# Side-chain preferences of a minibinder against defensin-like protein 249

The target sequence, from defensin-like protein 249 of Arabidopsis thaliana, is: EAAGERRQWCPSKQQVFRGSCSDDGGQKCLNDLLWTWNPSVRLSPIYCDCTPKRHNKRLCDCPSMICL

The starting design, an 80-residue minibinder, is: GFEEELEAFRQKPGASHRVRRSKDRYYAMIAVYEKLPNGRSIAFGFIARLKSEEEARRLAEAESIDEAVDLFLELIRALQ

The two are predicted to dock like this:
Amino acid sequence: EAAGERRQWCPSKQQVFRGSCSDDGGQKCLNDLLWTWNPSVRLSPIYCDCTPKRHNKRLCDCPSMICL
Amino acid sequence: GFEEELEAFRQKPGASHRVRRSKDRYYAMIAVYEKLPNGRSIAFGFIARLKSEEEARRLAEAESIDEAVDLFLELIRALQ
Repeated sequence: EAAGERRQWCPSKQQVFRGSCSDDGGQKCLNDLLWTWNPSVRLSPIYCDCTPKRHNKRLCDCPSMICL
Repeated sequence: GFEEELEAFRQKPGASHRVRRSKDRYYAMIAVYEKLPNGRSIAFGFIARLKSEEEARRLAEAESIDEAVDLFLELIRALQ
């Protein structure tokens, strides 16, 4: 483990994006939020939950992501 | 730690690996993707930022989850 490194949670871990969950929705969620977090992610666990919403939207929630 | 959890992915049903570009950076991902009731889905696993296009090529060319885990462990050890 790296001593002195500060762990930070990634901002905006829960957002709504256009599109469905049916074609790799969890992966889509990760990709969309990764765009937002770049360049902060170096090494992190993944847990991304995709929930379908009305009007061809999805709620993406990736609470475990660590940004440095 | 991360190494022990990542080792478990060698035997996880449905695990897959990907390399993805986001802006000017490359990321390696090892994850399981599951469908849930009512159209929900989840992805769980690990993501690591790659240092070079060479590392991206090596992971993209991996033909098995075991090769991908080996490369991922190499990346983790280099970060420590």

The site combines a strand and a helix of the target. The strand, L43 to P52, pairs with the binder through backbone hydrogen bonds and presents P45, Y47 and D49. The helix offers polar Q27 and N31 beside hydrophobic L30, L34 and W35, and the flanking target loops carry acidic D23 and D24 and basic R42.

All structures and binding effects described here come from structure prediction, not from experiment. Each candidate is built on, and compared with, the best design so far, called the incumbent. Residues belong to the binder unless assigned to the target.

## The paired strands and their flanks

The first candidate combines I42V and I47M. In the starting design, I42 lies against target Y47 and D49, and I47 among target L34, S44, I46 and M65. The pair is predicted to weaken binding and is dropped. V42 retains only target D49, while the M47 side chain shifts to target L34 and W35, so thinner packing along the strand is a plausible cause.

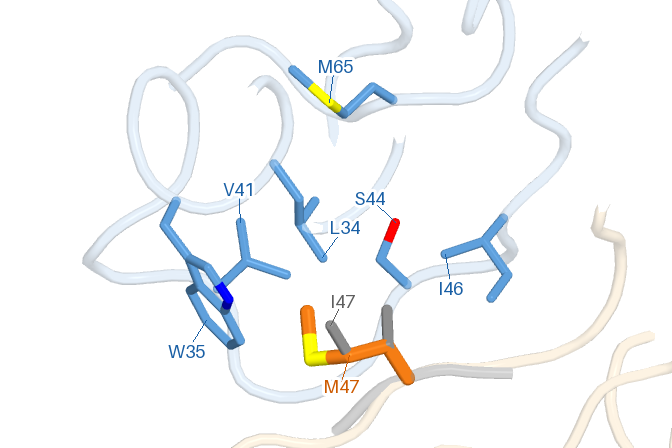
I47M is shown with target L34, W35, S44, I46 and M65, the old side chain in gray, the new in orange and the target in blue. Here and below, any dashes link polar atoms that lie close in one sampled model; the discussion ignores those that don't recur across predictions.

I42R, A43L, F44Y and F46W enlarge a run of residues that touch, respectively, target Y47 and D49, G26, Y47, and P45. Predicted binding is essentially unchanged, and the incumbent stays. R42 forms a salt bridge with target D49, and L43 and W46 pack more widely, but F2 loses target L43 and P45. Gains and losses may cancel.

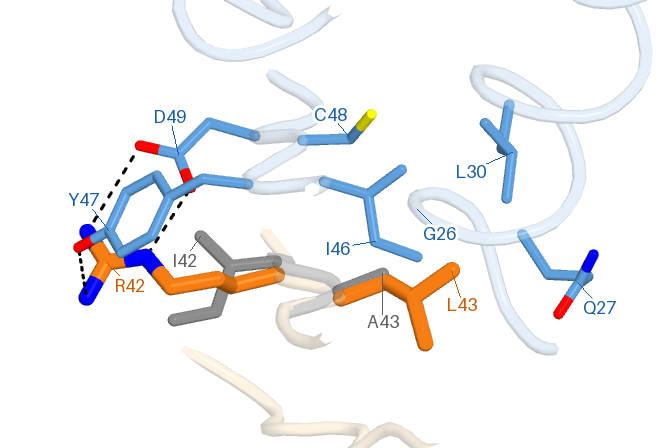
A43L and I42R appear with target Q27, L30, I46, Y47 and D49.

F2T shrinks the residue resting on target L43 and P45, while G39D adds a charge to a loop that grazes target C21 and P52. The computed effect is neutral, so neither is kept. T2 scarcely reaches the target and D39 remains peripheral, suggesting that the ring at position 2 is dispensable here.

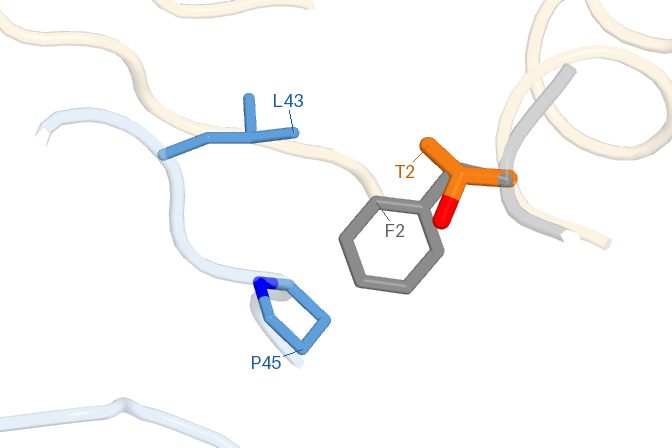
F2T is drawn beside target L43 and P45.

The next candidate carries Y33T, K35Q, R40I and L79K. Y33 hydrogen-bonds to target Q27, R40 pairs with target D49, L79 leans on target R42, and K35 has no steady partner. The set is computed to be strongly unfavorable. Those interactions largely vanish, and the replacements, T33 against target D24 and Q35 bonded to the backbone of target C21, apparently cannot compensate. No single change can be blamed.

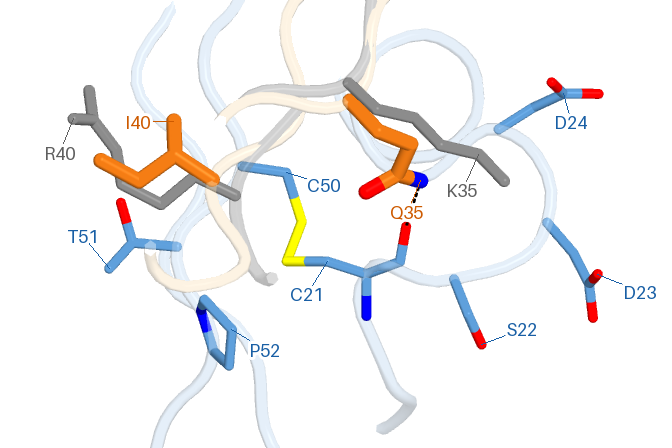
R40I and K35Q are shown with target C21, D23, C50, T51 and P52.

## The target helix and neighboring contacts

K23L and Y27W alter a lysine that bonds to the backbone of target W35 and a tyrosine that rests on target L34. Together they are predicted to weaken binding. W27 still meets target L34 and adds target W37, but L23 can only pack against target W35, and M29 loses target L30. The missing hydrogen bond or the bulkier ring could be responsible.

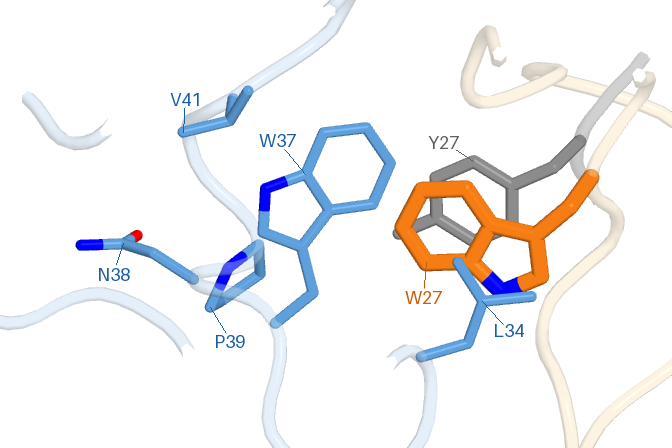
Y27W appears with target L34, W37, N38 and P39.

S22D, R25G, Y27R and L36P come together. S22 skims target L34 and W35, R25 touches target P39, Y27 touches target L34, and L36 makes no steady contact. This combination is computed to be unfavorable. R27 bonds to the target backbone around W35, but D22, G25 and P36 have no stable partner. Lost packing may matter, as may placing glycine and proline, both poor strand formers, in a strand.

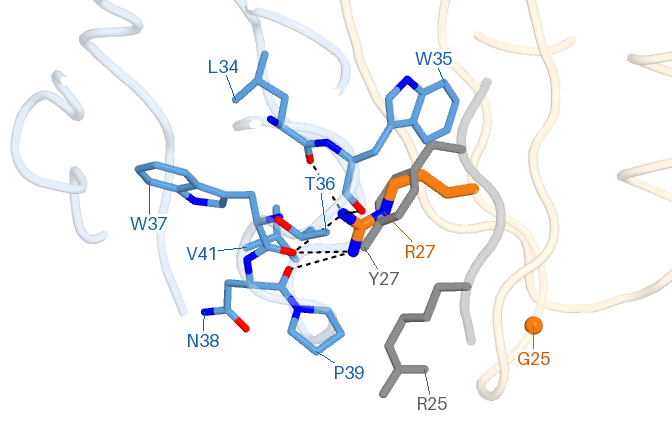
Y27R and R25G are drawn with target L34, W35, W37, N38 and P39.

K23A removes the side chain that meets target W35 and N38, and G39W puts a large ring in the loop near target C21 and P52. Binding is predicted to weaken sharply. The binder cannot be placed on the target with any certainty, so contacts offer no explanation.

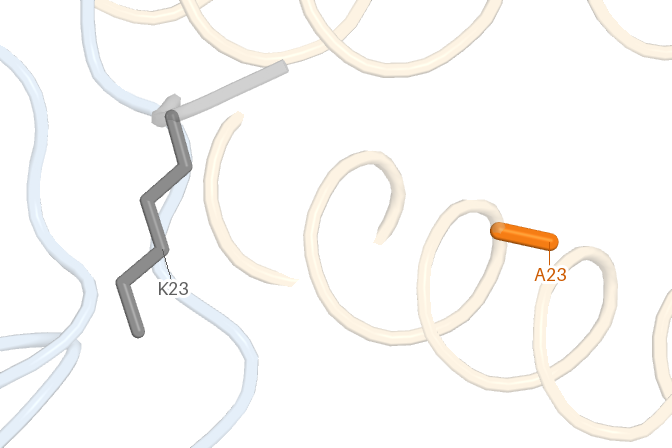
K23A is shown with the old binder laid onto the new pose.

Still on the starting design, S22V and I42R replace a serine at the fringe of target L34 and W35 and the isoleucine on target Y47 and D49. The pair is predicted to strengthen binding and gives a new incumbent. V22 settles against both hydrophobic helix residues. R42 hydrogen-bonds to target Y47 and takes over the salt bridge to target D49 from R40. Each change seems to match its surroundings, though their contributions cannot be separated.

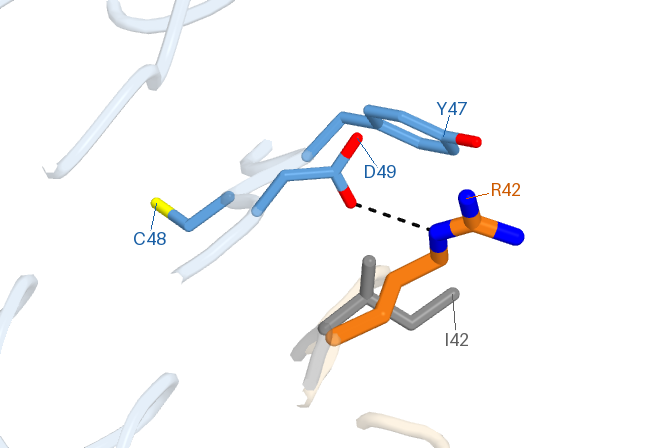
I42R appears beside target Y47, C48 and D49.

K23V, M29W, R49E and F72S affect residues that contact, respectively, target W35, L30, P39 and R42, and L43. Computed binding hardly moves, and the set is not retained. W29 spreads across the helix and E49 bonds to target S40 and V41, ending a close approach of like charges. These gains may be offset by the contacts given up at positions 23 and 72.

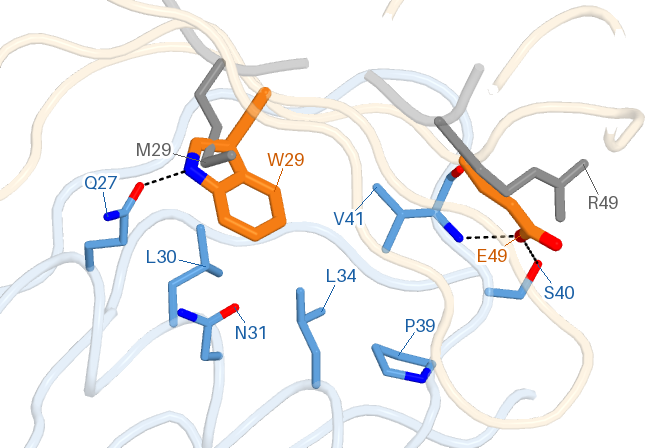
R49E and M29W are shown with target Q27, L30, L34, S40 and V41.

In the incumbent, F2 touches target L43, S44, P45 and I66, and Y27 touches target L34 and W37. Changing them with F2I and Y27Q is computed to be highly unfavorable. I2 disengages, binder Q27 only brushes the helix, and V22 loses target L34. Since F2T is tolerated in an earlier candidate, the loss of tyrosine is the likelier cause.

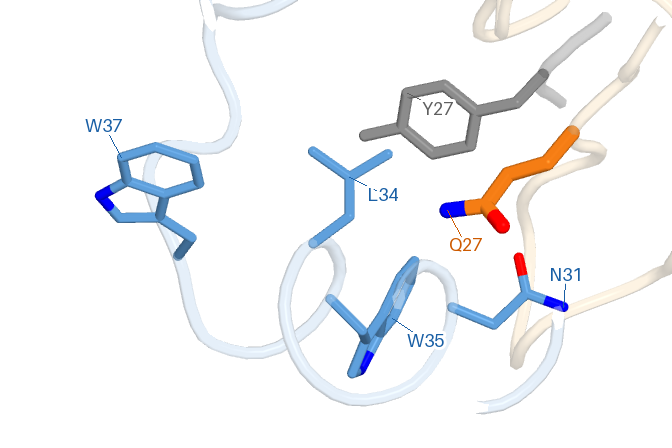
Y27Q is drawn with target N31, L34, W35 and W37.

## Between the target helix and strand

M29Q and R40K replace a methionine on target L30 and an arginine on target T51 and P52. The prediction is level with the incumbent, which remains. Q29 trades hydrophobic packing for a hydrogen bond to target Q27, apparently an even exchange, and K40 still reaches target T51.

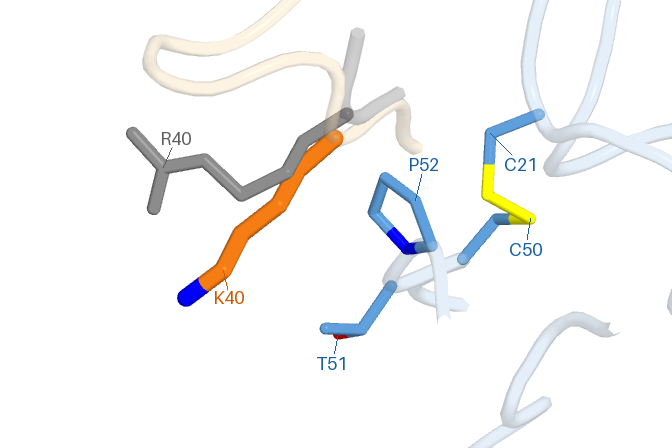
R40K appears with target C21, C50, T51 and P52.

I47L reshapes a residue lodged among target L30, L34, W37, S44 and I46, while K51D reverses a charge just within reach of target R42. The result is computed to be slightly favorable, and both changes are carried forward. L47 keeps target L30, L34 and I46, and D51 forms a salt bridge with target R42. That charge pairing may explain the small gain, although it is not tested alone.

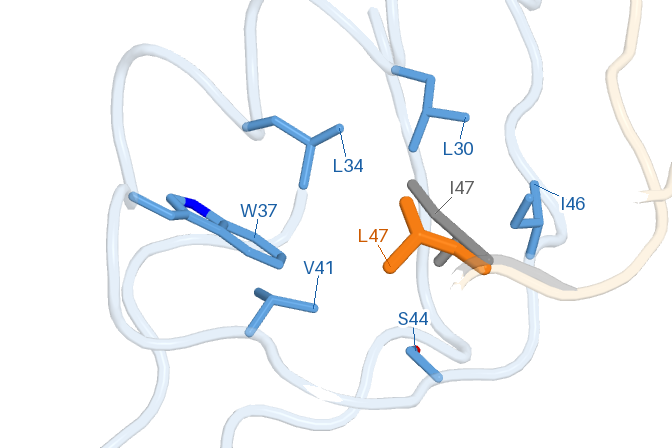
I47L is shown among target L30, L34, W37, S44 and I46.

Y33N and A43L change the tyrosine bonded to target Q27 and the alanine against target G26. No appreciable change in binding is predicted, and the incumbent holds. N33 bonds to target D24, and L43 extends to target Q27, L30 and I46. L47 meanwhile loses target L30, so packing may be partly redistributed.

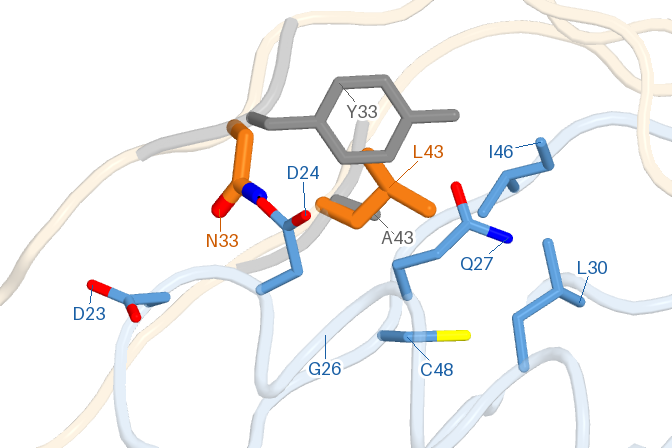
A43L and Y33N are drawn with target D24, G26, Q27, L30 and I46.

Another candidate pairs A43L, at target G26, with M29Q, where methionine now touches target L30 and I46. It too is computed to be neutral and is set aside. Q29 bonds to target Q27, while L43 covers the hydrophobic residues that methionine vacates, perhaps simply standing in for it.

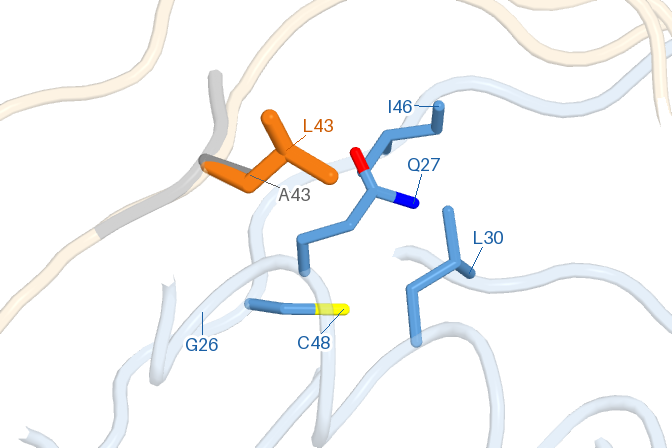
A43L appears with target G26, Q27, L30, I46 and C48.

M29Q, Y33N and A43L, at residues touching target L30 and I46, Q27, and G26, are next joined by A48L, whose alanine scarcely reaches target R42 and L43. This set is predicted to strengthen binding, and all four changes enter the incumbent. L48 rests on target L43, N33 bonds to the backbone of target D23, and K35 gains a salt bridge to that aspartate. Q29 and binder L43 behave as before. The neutral pairs point toward A48L, but the other three changes are never tested as a trio and could be cooperating.

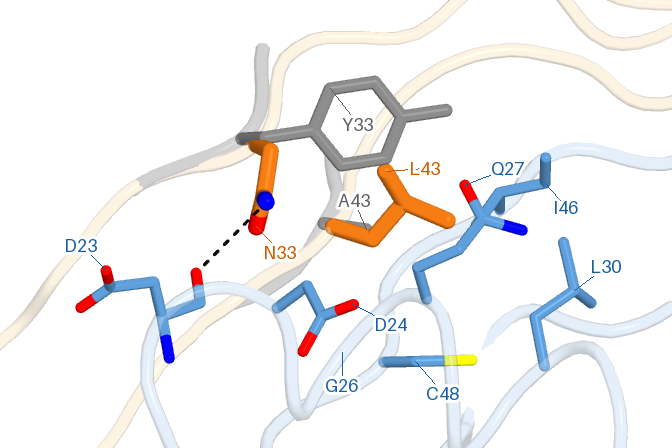
A43L and Y33N are shown with target D23, D24, Q27, L30 and I46.

## Along the target strand and its adjoining loop

N38G alters a loop residue at the margin of target P52, and R49L replaces an arginine that bonds to the backbone of target S40 and lies close to target R42. Predicted binding stays about the same, so neither is adopted. G38 remains marginal. L49 keeps the backbone pairing and packs along target S40, V41 and R42, where relief of charge repulsion may balance the lost hydrogen bond.

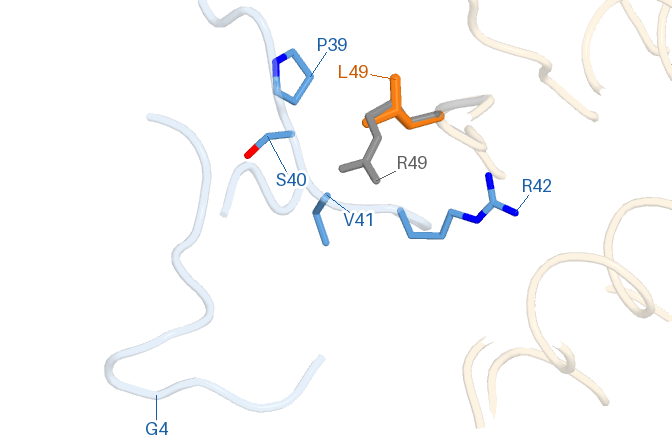
R49L is drawn with target P39, S40, V41 and R42.

R20I, R42K, F44W and L47F are applied together. R20 bonds to target N31, R42 engages target Y47 and D49, F44 rests on target Y47, and L47 on target L34 and I46. The candidate is computed to be unfavorable. F47 touches more of the target and W44 keeps its partner, but I20 loses the hydrogen bond and K42 the salt bridge. Those polar losses, or crowding at position 47, may outweigh the added packing.

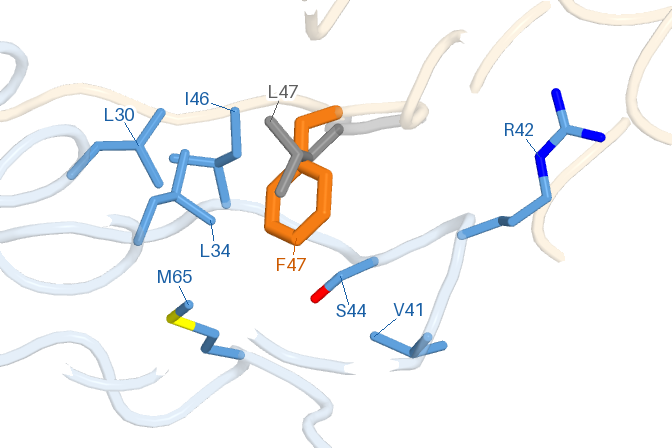
L47F appears among target L30, L34, S44, I46 and M65.

K35Y replaces the salt-bridge partner of target D23, and G45Y adds a side chain where glycine pairs with the backbone of target I46. A large weakening of binding is predicted. Y35 makes only glancing contact, whereas Y45 keeps the backbone bond and presses against target L30 and much of the strand. Hydrogen bonds from R25, N33 and S41 are lost, suggesting that the ring is accommodated by displacing other parts of the interface.

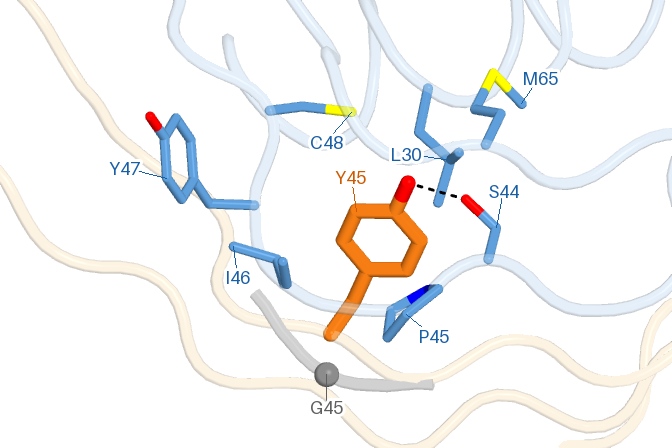
G45Y is shown with target L30, S44, I46, Y47 and C48.

R40Y and F46L change residues lying on target T51 and P45, respectively. The computed outcome is a tie, leaving the incumbent in place. Y40 adds target P52 while L46 loosens against target P45, plausibly a balanced trade.

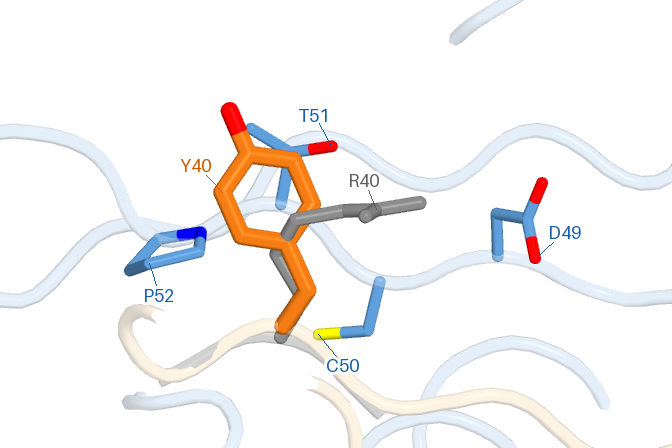
R40Y is drawn with target D49, C50, T51 and P52.

## The interface as a whole

The best design carries S22V, M29Q, Y33N, I42R, A43L, I47L, A48L and K51D. It is predicted to bind far more strongly than the starting design, and its interface is modelled with confidence.

Its sequence is: GFEEELEAFRQKPGASHRVRRVKDRYYAQIAVNEKLPNGRSRLFGFLLRLDSEEEARRLAEAESIDEAVDLFLELIRALQ

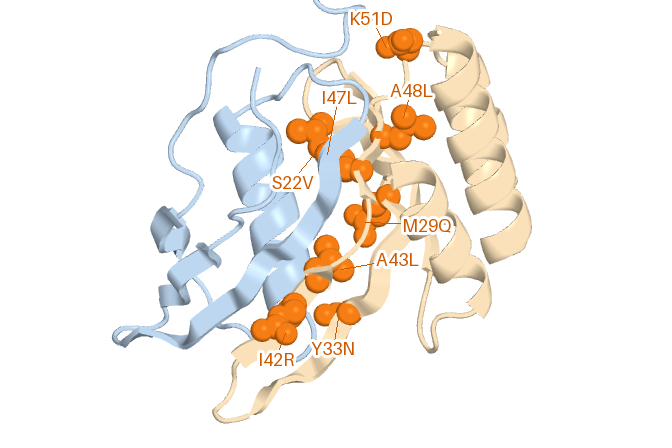
The whole final complex is shown with the target in pale blue, the binder in pale orange and the side chains that differ from the start as orange spheres.

The predictions favor a binder whose backbone pairs with the target at positions 41, 43, 45, 47 and 49, with moderately sized hydrophobic side chains around that pairing. Valine at 22 meets target L34 and W35, leucines at 43 and 47 cover target L30, L34 and I46, and leucine at 48 meets target L43. Tyrosine appears preferred at 27, since every candidate replacing it is computed to be unfavorable.

Around this core, the predictions favor complementary polar groups: arginine at 42 for target Y47 and D49, aspartate at 51 for target R42, and asparagine at 33 with lysine at 35 for target D23. R20 and Q29 supply hydrogen bonds to target N31 and Q27. Positions 29, 40, 46 and 49 each accept more than one substitute in neutral candidates.

The computed results argue against a bulky residue in place of G45, methionine or phenylalanine at 47, glycine and proline in the second strand, and the pairing of K23A with G39W. These cautions are inferences from changes made in groups. Across the series, added contact area does not reliably improve predicted binding, and the favored designs fill the hydrophobic surface while keeping polar partners matched around it.